The target is a phage protein from Pseudomonas.

Target sequence: MSEVNRDITLEFADLEFTFHLTPQDVTKYFNSTTNNNKVAPANNLLMTTVKQEEKASLKPFLANPVTVMELVGALLEEYSPDIDVIVKKPSTTLSA

Starting nanobody, numbered sequentially along the chain: DVQLVESGGGLVQPGGSLRLSCAASGRLSSRAVMGWFRQAPGKEREFIGAIFLRSGGTYYALSEYGRFTISRDNSKNTLYLQMNSLRPEDTAVYYCAARDFEASPDGEMNLYWGQGTLVTVSS

This is the structural model for those sequences.
Amino acid sequence: MSEVNRDITLEFADLEFTFHLTPQDVTKYFNSTTNNNKVAPANNLLMTTVKQEEKASLKPFLANPVTVMELVGALLEEYSPDIDVIVKKPSTTLSA
Amino acid sequence: DVQLVESGGGLVQPGGSLRLSCAASGRLSSRAVMGWFRQAPGKEREFIGAIFLRSGGTYYALSEYGRFTISRDNSKNTLYLQMNSLRPEDTAVYYCAARDFEASPDGEMNLYWGQGTLVTVSS
Repeated sequence: MSEVNRDITLEFADLEFTFHLTPQDVTKYFNSTTNNNKVAPANNLLMTTVKQEEKASLKPFLANPVTVMELVGALLEEYSPDIDVIVKKPSTTLSA
Repeated sequence: DVQLVESGGGLVQPGGSLRLSCAASGRLSSRAVMGWFRQAPGKEREFIGAIFLRSGGTYYALSEYGRFTISRDNSKNTLYLQMNSLRPEDTAVYYCAARDFEASPDGEMNLYWGQGTLVTVSS
């Protein structure tokens, strides 16, 4: 894998949160999931990678495990190499 | 609901190649990730890599040599692990796993495991 560190900004609840992800962060998340089905590995990923100034604002949202899993899913997918780049097709506007 | 069945394990000589398959049945959302883990005798299970179902993006825990490649056949809902240049240290039970990030409201995470397939690398 050539690209290793990424800053990713997620927007929700009219707020923005920026996460700094390294390969070590992502691998640790996946390895931690082998031991239980609970949200702790997901919480740890979010809290250790979010921009320091934003930790206090993020923390209340993590009380809801659905929110935690939605954020982690989005974060991990965005971290992975993007192959969903869509080339605009000339005919798209004509079929509207 | 989701069932994962691995196949393709066996005995292979050092330097050889092997392709593992994981057939998924049941419903995984587009917000799911599928991946491979392995557990060598006496060791904890370790992550190998994953593929995200919506984007097709991949992530690998294993570094620099590129000996393992994850791919997917969307039409057959099958995940593959291609293993090349195998070494005795690769001897392990290999597990397919899937996590659906559309988790239930009661906090249960949808994490599914296959039964595993044994790969033995030995001369």

All structures and binding effects described here are model predictions, and experiments might show something different.

## Variant 1: F52V and S55F

Mutating the binder's CDR2 with F52V and S55F gives a large predicted loss. In the starting design, F52 rests against target L76, E77 and S80, while S55 makes a backbone hydrogen bond with E77. The variant cannot be placed reliably on the target, so the cause is uncertain. The starting design remains the incumbent.

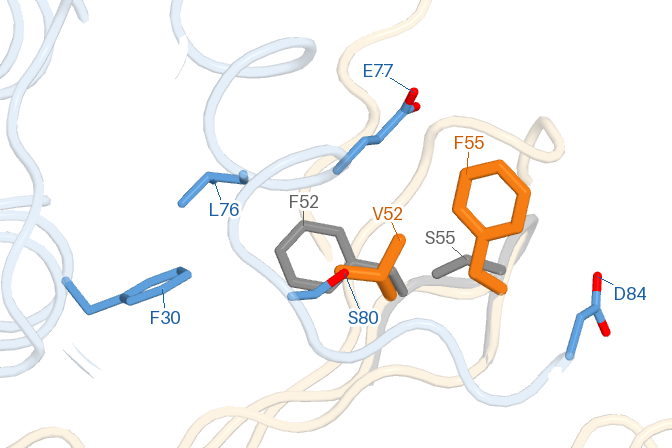
S55F and F52V near target L76, E77 and S80, with old side chains in gray, new ones in orange and target residues in blue. These views use one predicted model apiece and draw its polar contacts as dashes; the text goes by what most predictions agree on, which may be fewer bonds.

## Variant 2: F52K and F101S

F52K, paired with F101S in CDR3, comes out far behind in the prediction and is discarded. Polar side chains replace the rings that cover target L76, E77 and S80 (F52) and M69, V72 and G73 (F101). Lost nonpolar contact is a plausible cause, but no dependable complex emerges to support it.

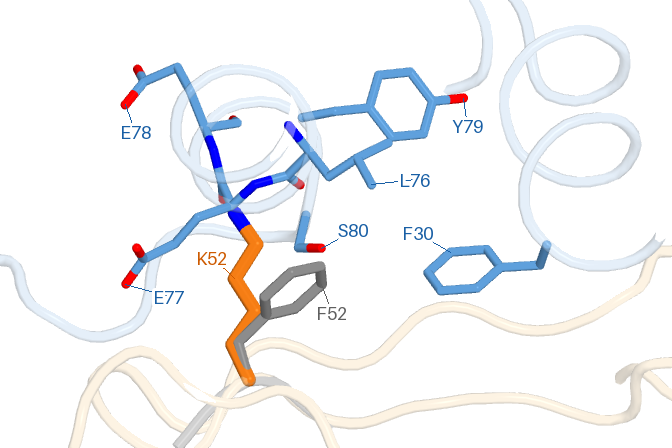
F52K laid onto the earlier design's pose, near target L76, E77 and S80.

## Variant 3: L53W and R99F

Together, L53W in CDR2 and R99F in CDR3 are predicted to be advantageous. R99 lies against target M69, whereas F99 meets F30 and T33, a neighborhood suited to an uncharged ring. Position 53 has no lasting contact in either form, which points to R99F without isolating it.

The binder also shifts. Its V33 reaches target F30 and its M109 gains a backbone hydrogen bond with K38, while framework F37 and R45 leave target T34. Both mutations enter the new incumbent.

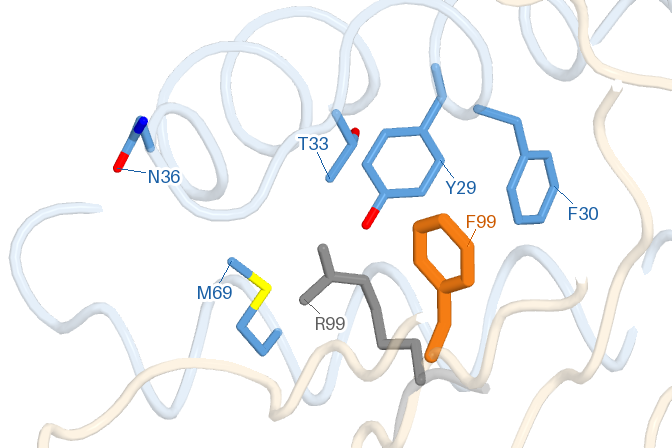
R99F among target Y29, F30, T33 and M69.

## Variant 4: T58V, F99I and M109K

With T58V, F99I and M109K, computed binding goes down sharply, and none is kept. I99 retains target F30 but misses T33. K109 gives up the contact with target M69 and the backbone hydrogen bond with K38, whose positive charge may repel it. Position 58 stays peripheral, making the CDR3 changes the likelier causes.

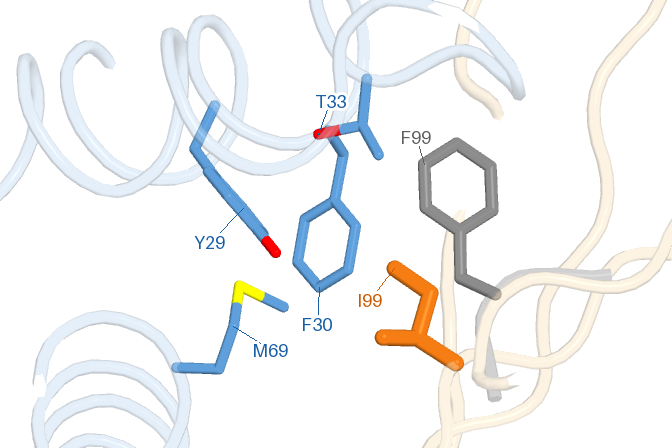
F99I beside target Y29, F30 and T33.

## Variant 5: F52L and F99R

The variant carrying F52L and F99R is expected to be a much weaker binder, so the incumbent stands. It removes one ring from target L76 and E77 and another from F30 and T33. Stripping both patches may be too costly, although the modelled pose is too uncertain to interpret.

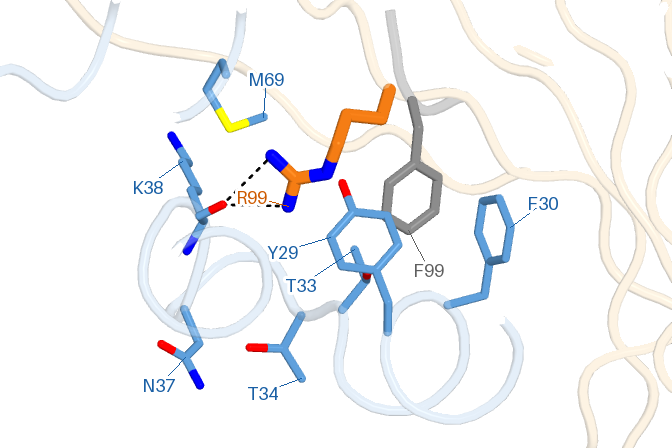
F99R with target Y29, F30, T33 and M69.

## Variant 6: F52L, W53V and F99Y

Combining F52L, W53V and F99Y produces a predicted loss, and all are dropped. Y99 preserves the contacts with target F30 and T33, and position 53 remains unengaged. The smaller L52 keeps target L76 and E77 but loses S80. Binder Y59 also trades its hydrogen bonds to target P23 and T27 for one to the L76 backbone, so the cost may lie in a rearranged CDR2.

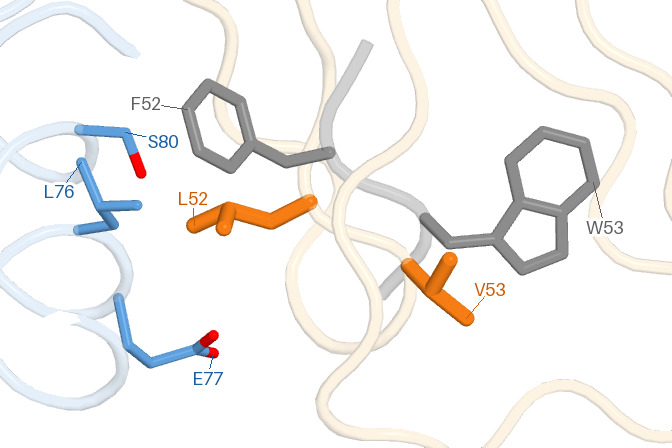
F52L and W53V with target L76, E77 and S80.

## Variant 7: R54H and T58A

The CDR2 pair R54H and T58A comes out behind the incumbent in the prediction and is set aside. Histidine, shorter than arginine and mostly neutral, loses the salt bridge with target E77, while A58 only grazes P81. Binder Y59 again loses its hydrogen bonds to target P23 and T27, so the salt bridge may not be the deciding factor.

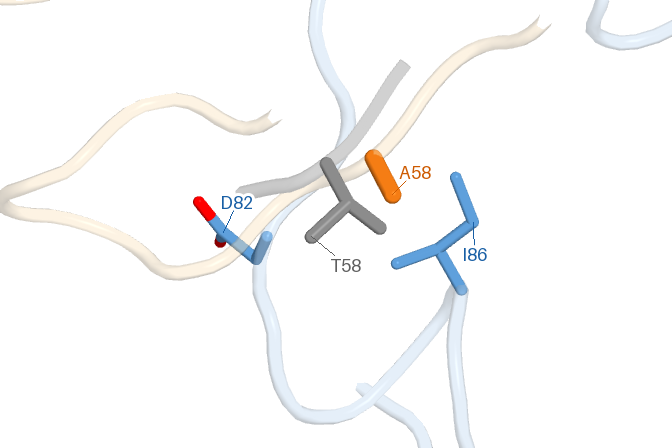
T58A with target D82 and I86.

## Variant 8: T58V and M109Q

T58V with M109Q is predicted to be damaging, and the incumbent is unchanged. Q109 keeps the contacts with target K38 and M69 and even adds a hydrogen bond to Y29. However, V58 loses its light contact, and binder L111 loses its backbone hydrogen bond with target N35. A polar amide may also suit the greasy M69 side chain less well than methionine does.

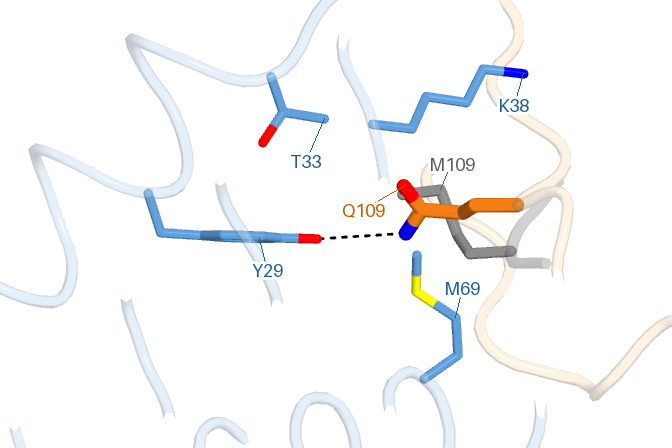
M109Q among target Y29, T33, K38 and M69.

## Variant 9: V33F, F52N and R54K

When V33F in CDR1 joins F52N and R54K, computed binding goes up. V33 touches target F30, but the larger F33 lies on L76 and E77, the patch previously covered by binder F52. N52 only brushes target E77 and S80, and K54 lacks the salt bridge with E77.

The likely lesson is that this patch favors an aromatic ring, which either loop can supply. All three mutations are carried forward, though their separate effects are unknown.

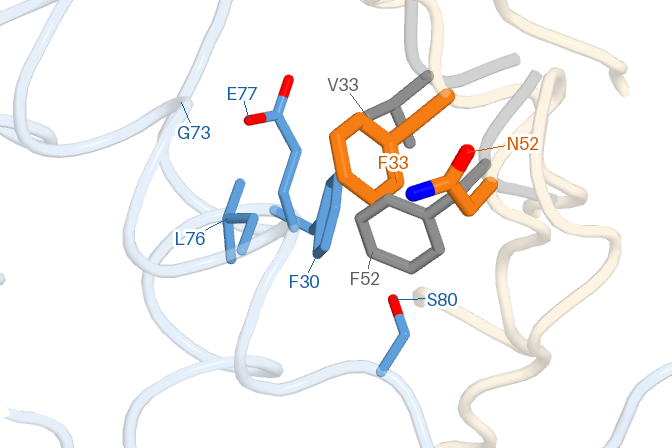
F52N and V33F near target F30, L76, E77 and S80.

## Variant 10: G107P and M109R

G107P and M109R, both in CDR3, bring a large predicted loss and are rejected. R109 keeps none of methionine's contacts with target K38 and M69, and binder L111 lets go of target N35. A positive charge near K38 may again be unfavorable, and proline could forbid a loop shape that glycine allows.

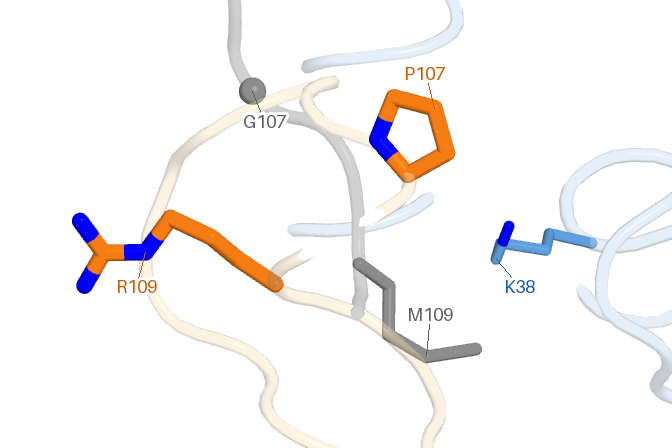
G107P and M109R near target K38, with the old binder laid onto the new pose.

## Variant 11: F99S and L111R

The prediction puts F99S with L111R far behind, and the incumbent stays. There, F99 contacts target Y29, F30 and T33, while L111 lies along the target's T33 to N35 loop. A small polar residue and a long charged one probably replace this packing poorly, but the variant yields no trustworthy pose to examine.

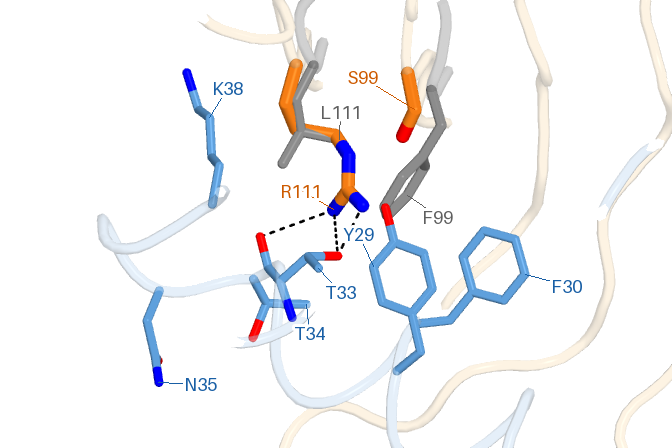
L111R and F99S with target Y29, F30, T33, T34 and N35.

## Variant 12: S55M and L111W

S55M plus L111W is predicted to be severely damaging, and neither is retained. Position 55 makes no persistent contact before or after. W111 still meets target T33 and T34, but reaches K38 in place of N35 and loses the backbone hydrogen bond there. Binder F99 also leaves target Y29 and T33, suggesting that the bulky indole disturbs neighboring packing.

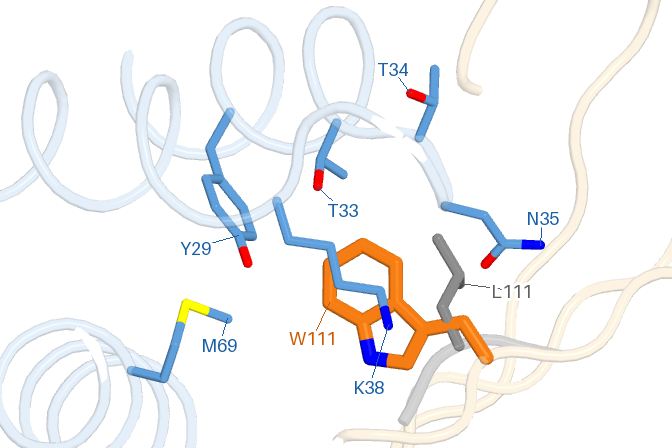
L111W beside target T33, T34, N35 and K38.

## Variant 13: R31N and F33N

Computed binding falls steeply with the CDR1 mutations R31N and F33N, which are discarded. The incumbent's R31 forms salt bridges with target E70 and E77, which neutral N31 cannot make. N33 merely skims target L76, where F33 covers L76 and E77. Both charge pairing and aromatic packing are lost, and their shares of the cost cannot be separated.

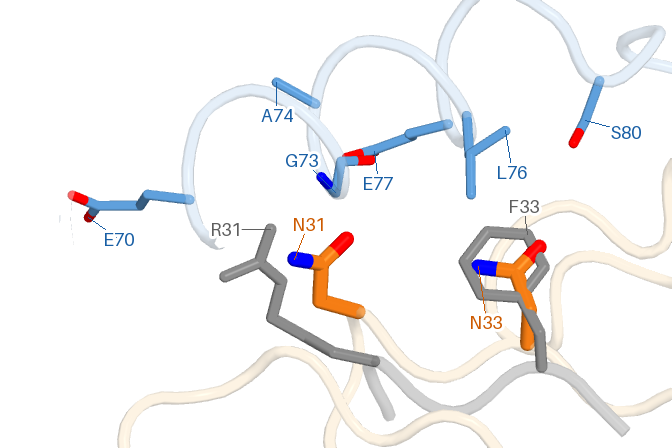
R31N and F33N near target E70, L76 and E77.

## Variant 14: N52D and G107L

N52D with G107L is expected to give a far weaker binder, leaving the incumbent in place. The contacts do not explain this well: D52 gains a hydrogen bond to target S80, and L107 stays in light contact with V66. Aspartate may be repelled by target E77, or CDR3 may need glycine's flexibility.

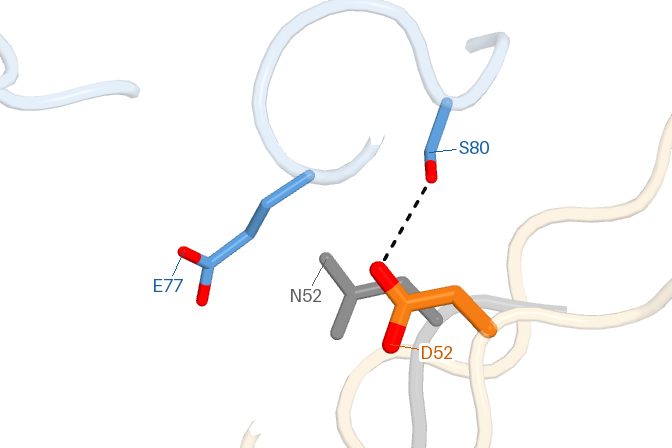
N52D beside target E77 and S80.

## Variant 15: K54R and A103L

K54R and A103L yield a predicted gain, and this variant becomes the incumbent. A103 in CDR3 makes no sustained contact, but the longer leucine reaches M69 and E70 on a target helix. Restoring R54 does not restore its salt bridge, so the added packing at 103 is the more plausible explanation, though it is not tested alone.

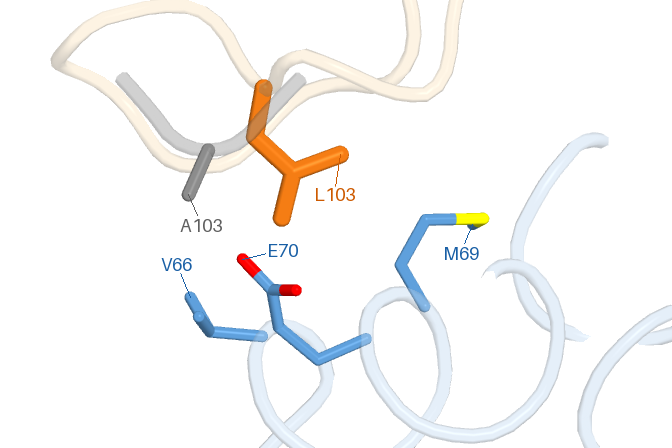
A103L near target V66, M69 and E70.

## Variant 16: L103M and L111W

With L103M and L111W, the design comes out behind in the prediction, and neither mutation is adopted. M103 contacts target V66 instead of M69 and E70. This time W111 keeps the backbone hydrogen bond with target N35, adds one to T33 and reaches K38 and M69. Yet binder F99 loses target Y29, and binder E108 loses its salt bridge with K38. The new contacts apparently fail to repay those displaced.

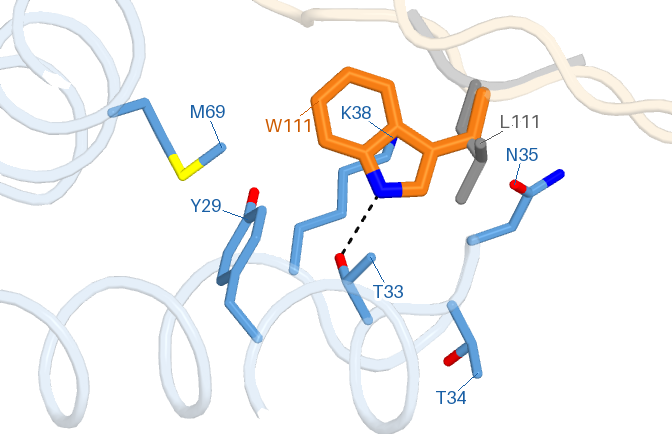
L111W among target Y29, T33, N35, K38 and M69.

## Variant 17: G57A and L111E

A large predicted loss follows from G57A and L111E, so the incumbent is kept. A57 makes only glancing contact with target S80 and D82. E111 remains against target T34 and N35 but loses T33 and the backbone hydrogen bond, and binder F99 again leaves target Y29. A carboxylate is costly to shield from water, which may make it a poor substitute for leucine here.

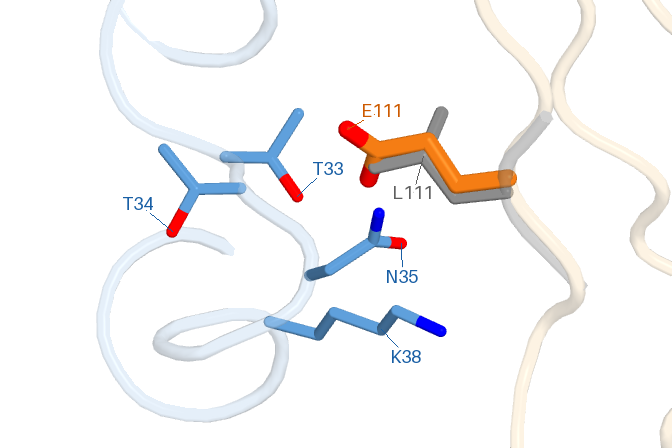
L111E beside target T33, T34, N35 and K38.

## The final design

Variant 15 is the best overall and comes out far ahead of the starting design in the prediction, with a confidently modelled interface. It carries V33F, F52N, L53W, R99F and A103L, with position 54 back to arginine.

Final sequence: DVQLVESGGGLVQPGGSLRLSCAASGRLSSRAFMGWFRQAPGKEREFIGAINWRSGGTYYALSEYGRFTISRDNSKNTLYLQMNSLRPEDTAVYYCAAFDFELSPDGEMNLYWGQGTLVTVSS

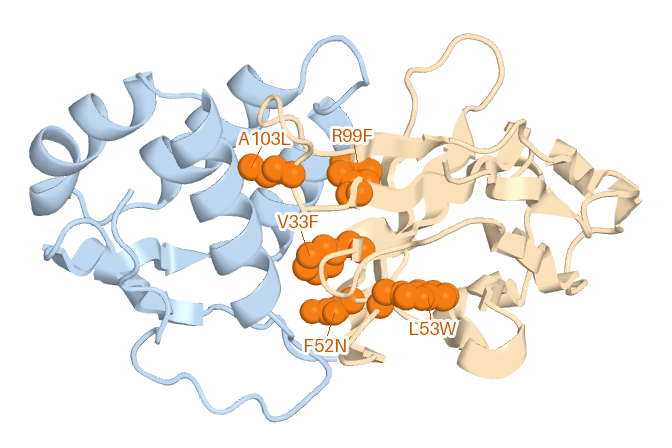
The final complex, with the target in pale blue, the binder in pale orange and side chains that differ from the start as orange spheres.

## What the target wants from a binder

The predictions favor aromatic rings against the target's helices. Binder F33 covers target L76 and E77, F99 covers Y29, F30 and the adjoining T33, and F101 spans Y29, M69, V72, G73 and L76. Framework F37 and F47 also meet target F30, and Y59 lies against V26, Y79 and P81.

In CDR3, medium-sized nonpolar side chains are preferred: L103 and M109 at target M69, and L111 along target T33 to N35. Backbone hydrogen bonds link binder M109 to target K38 and binder L111 to target N35. Complementary charges complete the interface, with binder R31 facing target E70 and E77, and binder E108 facing K38.

Because every variant combines mutations, warnings about single positions are inferences. The predictions argue against leaving target L76 and E77 without a ring, placing small or charged residues at binder position 99, or putting positive charge at 109. They also disfavor charge or tryptophan at 111 and the replacement of G107. Added contacts appear to help only when they outweigh those they displace.